Q: The target is Tdpoz3, from Araneoidea, with this sequence: MCISNSVVGEMYKADDLKEDFETLYAEGILSDVKLRTANFTFQAHKNILSVRSPVFRAMFTTEMKEKTQECIDIPDLEDDTLHKMLLYVYTNS

The starting minibinder is: MNDDYDDIEEILRIAIKMFKEMIRYVRKYGKEHGIPPSETDELLAELFAAFDFVLEKGGDDPEELLAGFEPPPTDFKKILEEIVERNRQ

In silico complex, binder last:
Amino acid sequence: MCISNSVVGEMYKADDLKEDFETLYAEGILSDVKLRTANFTFQAHKNILSVRSPVFRAMFTTEMKEKTQECIDIPDLEDDTLHKMLLYVYTNS
Amino acid sequence: MNDDYDDIEEILRIAIKMFKEMIRYVRKYGKEHGIPPSETDELLAELFAAFDFVLEKGGDDPEELLAGFEPPPTDFKKILEEIVERNRQ
Repeated sequence: MCISNSVVGEMYKADDLKEDFETLYAEGILSDVKLRTANFTFQAHKNILSVRSPVFRAMFTTEMKEKTQECIDIPDLEDDTLHKMLLYVYTNS
Repeated sequence: MNDDYDDIEEILRIAIKMFKEMIRYVRKYGKEHGIPPSETDELLAELFAAFDFVLEKGGDDPEELLAGFEPPPTDFKKILEEIVERNRQ
């Protein structure tokens, strides 16, 4: 059984999907990685970041290979800057 | 090369190190020249997008990845100087 692409597209408007991903980011639902600036720790999702950002994917493969923790440190990036980057990756906004 | 190391992995490691050092340089330059964080945020977004583009375009091909970093993904020093000039007006 297949639902047509036009029917699925109308049921899952882009704004609804964007809001769902924004919620996933904001609430950290089932997060599996921590991104740390000097003053804050963000909870995030490796699979989402890896699919949508080759930079984050490279960070996971090159920096976590040598550590037992699920943390990436970017101490020189300001909290608000990282927040905007993450929001963009999750929502294209 | 098939010794115990993947050329792709080494290139990615260098790229991430470069990305983090560019962030450090932008923050230091901004502080030294009184550039507001809102202006450096724009440059950092461009750096992020440029690195994403080069890594995406190169994929699993070492030659394509290296070609994307020659020249550098962005000339952040030149862009910083343009931001300083913009803030004088």

A: All structures and binding effects discussed here are inferred by computation, not observed in experiments.

Q: What does Glu9Asp, in the binder's first helix, do?

A: The mutant scores far below its parent, the starting design. Glu9 both rests against the target's Lys65 and forms a salt bridge with it. Aspartate, one carbon shorter, keeps only the salt bridge, and binder Leu12 also loses contact with target Ala58. Reach seems to matter here as well as charge.

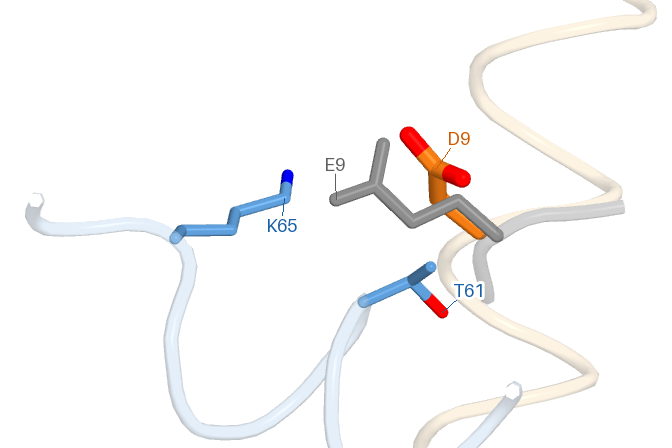
Glu9Asp, with the old side chain in gray, the new one in orange, and target Thr61 and Lys65 in blue. The close-ups each come from a single predicted structure, whose polar contacts are dashed; a bond that most other predictions lack is treated as absent in the text.

Q: And Asp52Leu, in the second helix?

A: It is a far poorer predicted binder. Asp52 nestles against target Ser53, Pro54 and Val55, hydrogen bonding to Ser53 and the backbone of Val55. Leucine's side chain cannot make those bonds, which may explain the drop, but the mutant has no reliable placement on the target to confirm this.

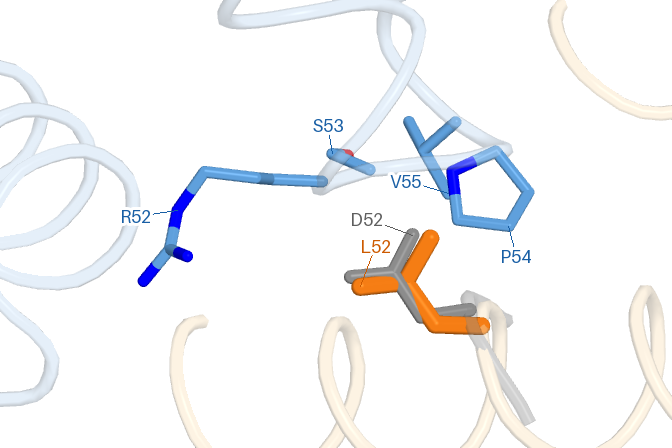
Asp52Leu overlaid on the parent's pose, with target Arg52, Ser53, Pro54 and Val55.

Q: How does Asp52Met fare?

A: This also scores far below the parent, and its binding arrangement is uncertain. Methionine is more flexible than leucine but still largely nonpolar, so the likely problem is again the loss of aspartate's hydrogen bonds.

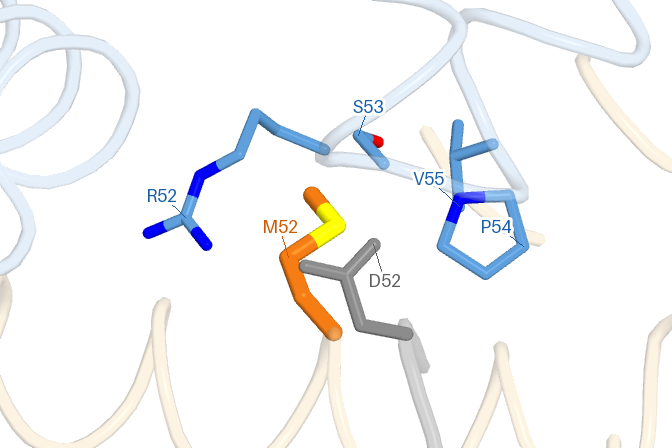
Asp52Met beside target Arg52, Ser53, Pro54 and Val55.

Q: What about Ile16Met, in the first helix?

A: The result is a much poorer predicted binder. Ile16 sits on a hydrophobic patch formed by target Val55, Ala58 and Met59. A longer, unbranched side chain may fit that surface less snugly, though the modelled complex is too uncertain to show how.

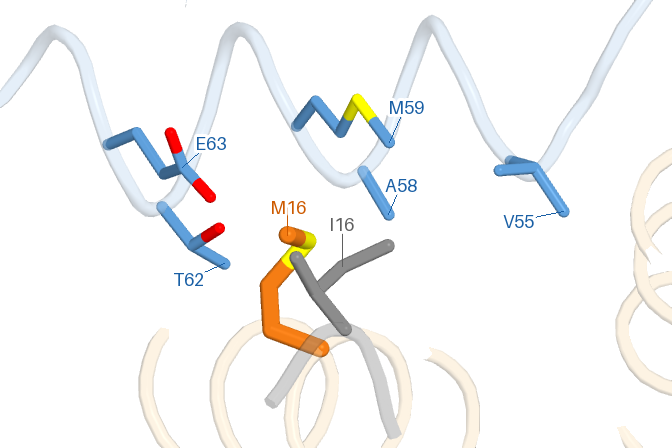
Ile16Met overlaid on the parent's pose, near target Val55, Ala58 and Met59.

Q: Arg27Lys keeps a positive charge on the first helix. What happens?

A: It scores far below the parent. Arg27 lies against target Asp76 and hydrogen bonds to its backbone. Lysine is shorter and lacks arginine's broad guanidinium group, so it may be unable to reproduce that contact. No dependable structure of the mutant complex emerges.

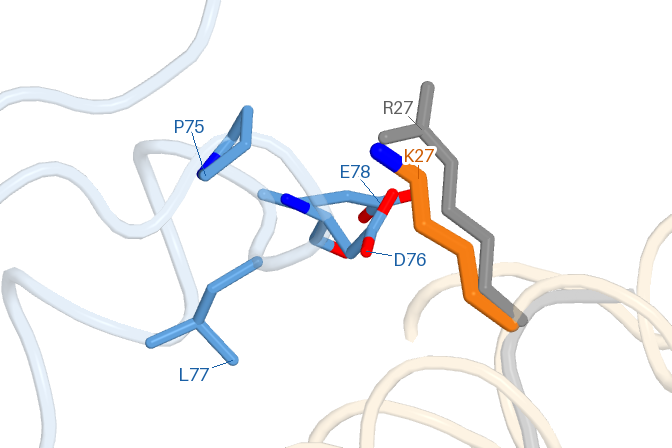
Arg27Lys with target Pro75, Asp76, Leu77 and Glu78.

Q: What comes of Phe19Tyr, on the same helix?

A: Tyrosine makes a far poorer predicted binder. The parent's Phe19 presses against target Val55 and Met59. An added hydroxyl could be costly to bury among these nonpolar side chains, but that remains an inference because the mutant cannot be placed with confidence.

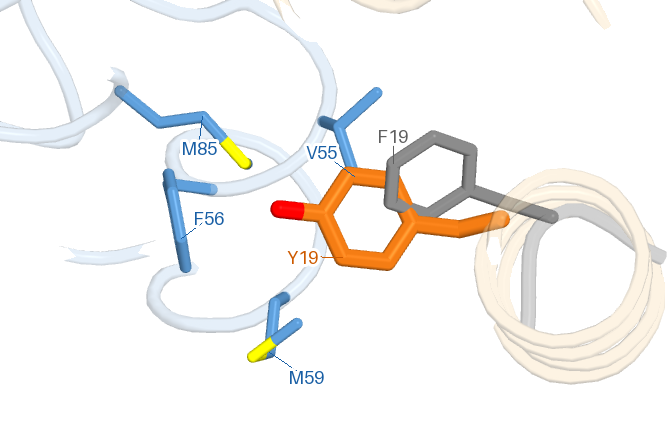
Phe19Tyr with target Val55, Phe56, Met59 and Met85.

Q: And Pro37Tyr, in the second helix?

A: This mutant scores below the parent. Pro37 only grazes target Glu78, whereas tyrosine settles against it. Elsewhere, binder Asp52 loses its close packing with target Ser53. The added contact apparently brings too little benefit to compensate.

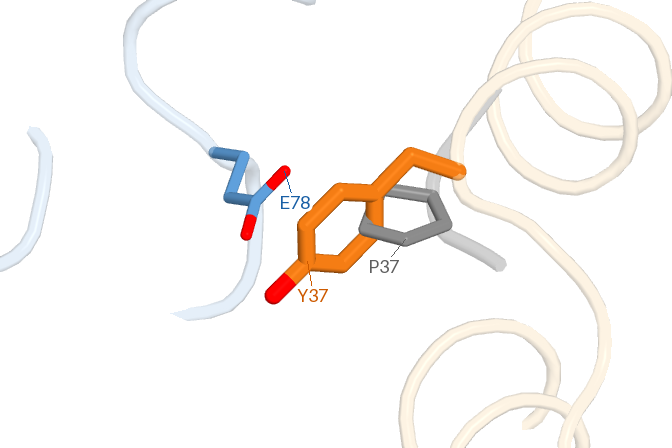
Pro37Tyr next to target Glu78.

Q: How does Arg13His, in the first helix, compare?

A: It is a much poorer predicted binder. Arg13 leans on target Thr62, and histidine's short, rigid side chain may not span the same distance. The mutant's own contacts are unresolved.

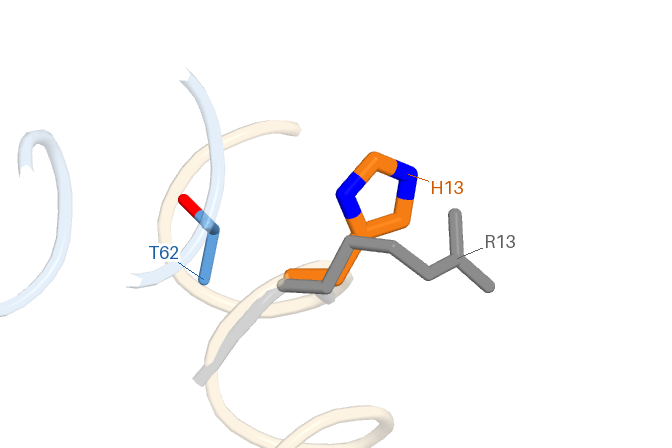
Arg13His next to target Thr62.

Q: What does Lys20Met do, further along that helix?

A: The mutant scores far below the parent. Lys20 forms a salt bridge with target Glu63 and a hydrogen bond to the backbone of Asp73. Methionine exchanges these for nonpolar contact with target Met59 and Ile74, which seems a poor trade for the charged amine.

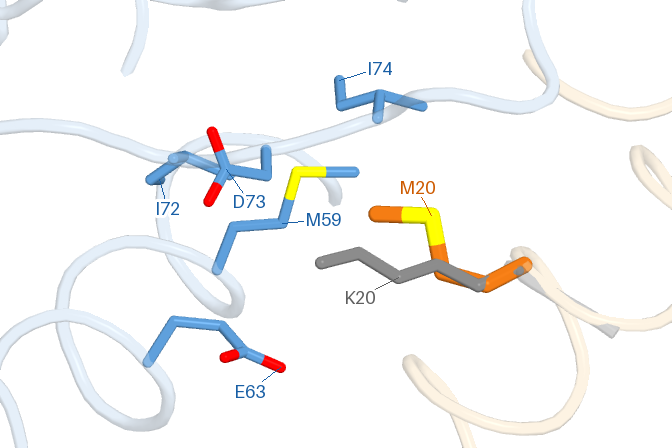
Lys20Met among target Met59, Glu63, Asp73 and Ile74.

Q: What about Asp52Asn, in the second helix?

A: This is a better predicted binder, and it becomes the parent. Asparagine keeps the hydrogen bonds to target Ser53 and the Val55 backbone, along with the fit against Ser53, Pro54 and Val55. The unchanged contacts do not explain the gain. Possibly a neutral amide is cheaper to bury than a carboxylate, while still offering the polar bonds that leucine and methionine cannot.

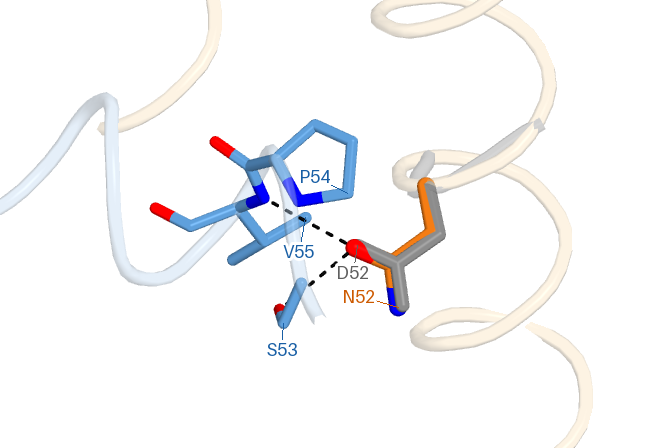
Asp52Asn with target Ser53, Pro54 and Val55.

Q: With Asn52 in place, what does Arg27Glu do?

A: It scores far below the new parent. In that parent, Arg27 hydrogen bonds to the backbone of target Asp76 and lies against Glu78, forming a salt bridge. Glutamate cannot donate that hydrogen bond and would probably be repelled by this acidic loop, although the mutant's position on the target is unclear.

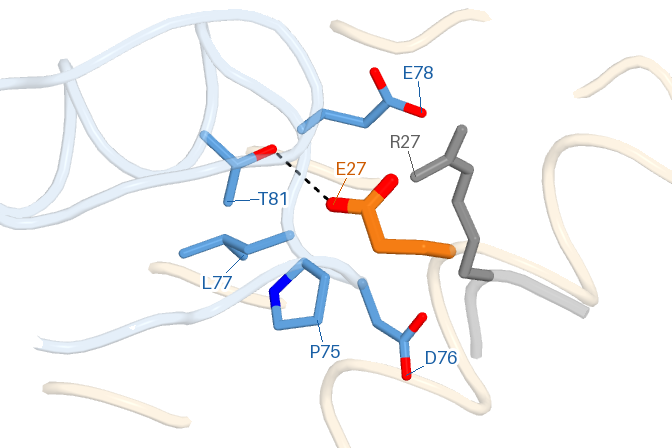
Arg27Glu near target Asp76, Leu77, Glu78 and Thr81.

Q: And Ile16Leu, in the first helix?

A: Leucine gives a far poorer predicted binder, with no trustworthy bound arrangement. It matches isoleucine in size but branches one carbon further out. Together with the methionine result, this suggests that target Val55, Ala58 and Met59 select for shape as well as hydrophobicity.

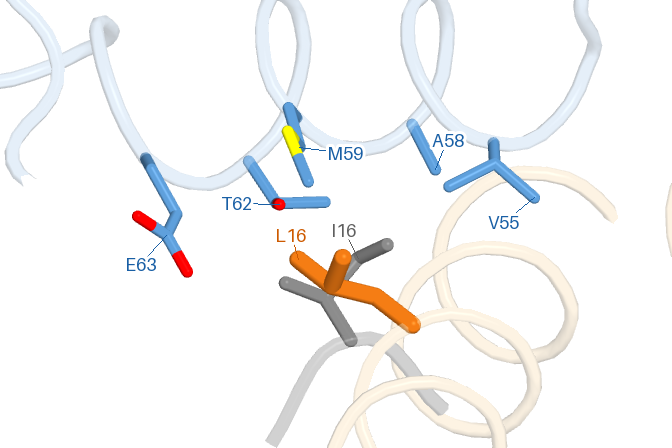
Ile16Leu beside target Val55, Ala58 and Met59.

Q: How does Pro37Lys, in the second helix, fare?

A: It scores above the parent and is carried forward along with Asn52. Where proline simply rests on target Glu78, lysine keeps that contact, forms salt bridges with Glu78 and Asp80, and hydrogen bonds to Thr81. Binder Leu44 loses contact with Thr81, but the new interactions appear to outweigh that. Unlike tyrosine, lysine complements the negative charge of this patch.

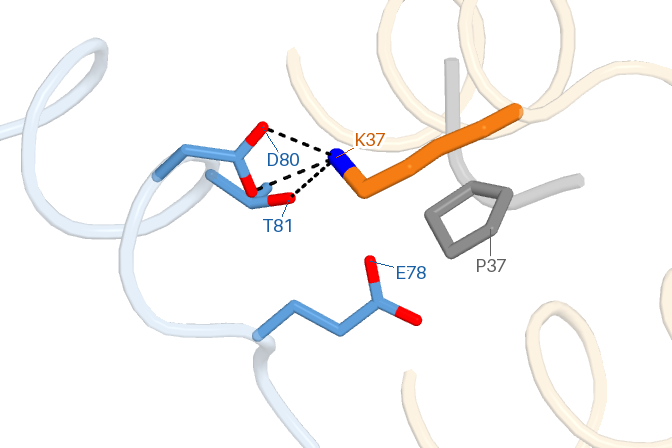
Pro37Lys with target Glu78, Asp80 and Thr81.

Q: What does Ile16Leu do now that the parent carries Lys37?

A: Once again it scores far below the parent. Isoleucine's fit against target Val55, Ala58 and Met59 gives way to an uncertain complex. The added salt bridges elsewhere apparently cannot make up for altered branching here.

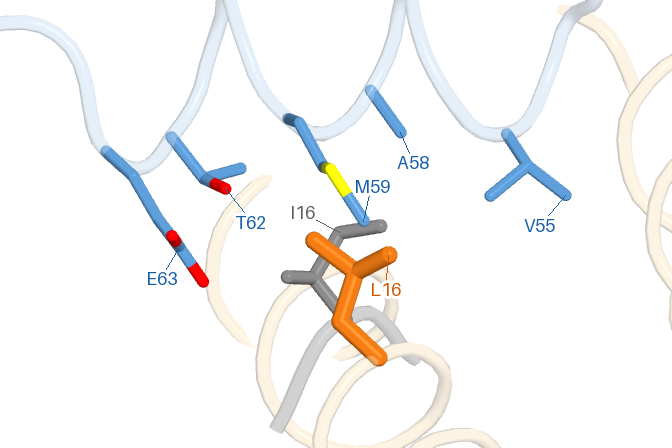
Ile16Leu shown with target Val55, Ala58, Met59, Thr62 and Glu63.

Q: What about Asp41Ala, in the second helix?

A: The mutant is a far poorer predicted binder. Asp41 sits near the like charge of target Asp80, but it also touches and hydrogen bonds to Thr81 and forms a salt bridge with Lys84. Alanine merely brushes Thr81. Binder Lys37 also loses its bonds to Asp80 and Thr81, while binder Arg27 gains contact with target Asp76. Removing the possible repulsion seems to cost a more valuable polar network.

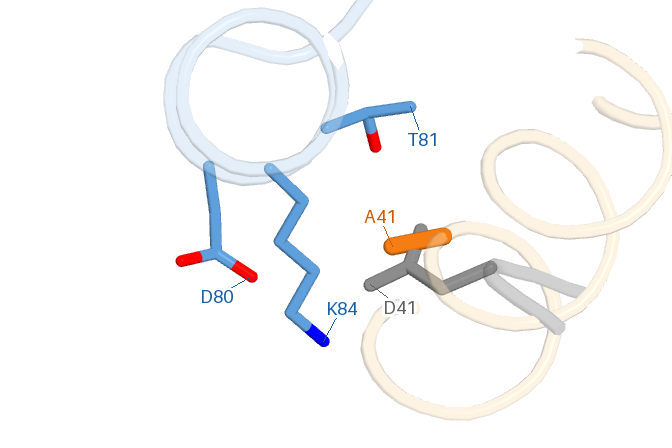
Asp41Ala with target Asp80, Thr81 and Lys84.

Q: And Leu12Met, in the first helix?

A: It scores below the parent, so leucine stays. Both side chains rest on target Ala58, and the contacts do not account for the difference.

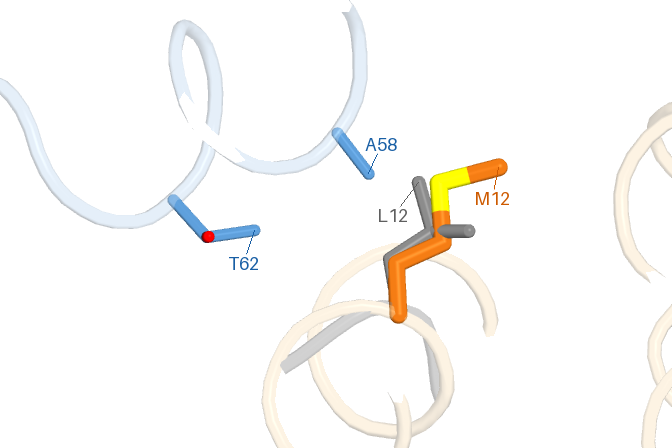
Leu12Met near target Ala58 and Thr62.

Q: Which design is best overall?

A: The one combining Asp52Asn and Pro37Lys. It scores far above the starting design, and its interface is predicted with confidence.

Its sequence is: MNDDYDDIEEILRIAIKMFKEMIRYVRKYGKEHGIPKSETDELLAELFAAFNFVLEKGGDDPEELLAGFEPPPTDFKKILEEIVERNRQ

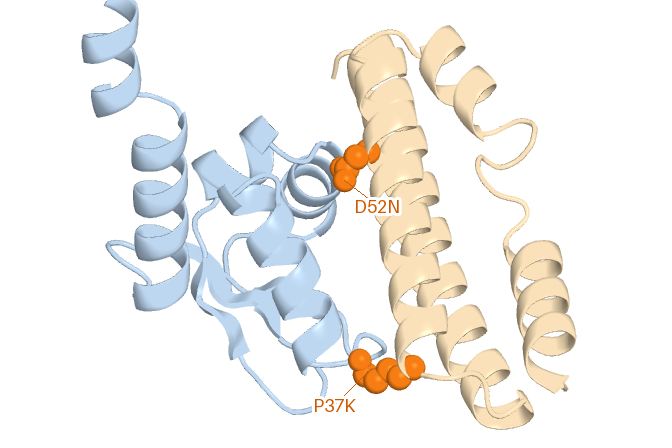
The whole final complex, with the target in pale blue, the binder in pale orange, and the substituted Lys37 and Asn52 side chains as orange spheres.

Q: What does this target want from a binder?

A: The predictions favor a closely fitted hydrophobic center, with binder Ile16 and Phe19 against target Val55 and Met59, and Leu12 against Ala58. Binder Phe48 meets target Val55, Phe56, Met85 and Val89, although no substitution tests its importance.

Around that center, they favor long positive side chains facing the target's acids: binder Lys20 at Glu63, Arg27 at Glu78, and Lys37 at Glu78 and Asp80. Binder Glu9 and Asp41 pair with target Lys65 and Lys84, respectively, and Arg13 reaches target Thr62. Binder position 52 does best with a small, neutral side chain that hydrogen bonds to target Ser53 and the Val55 backbone.

They disfavor replacing the polar groups at binder positions 20, 41 and 52 with nonpolar ones, shortening the side chains at 9, 13 and 27, or reversing the charge at 27. Even conservative substitutions at the hydrophobic positions 12, 16 and 19 give poorer predicted binders.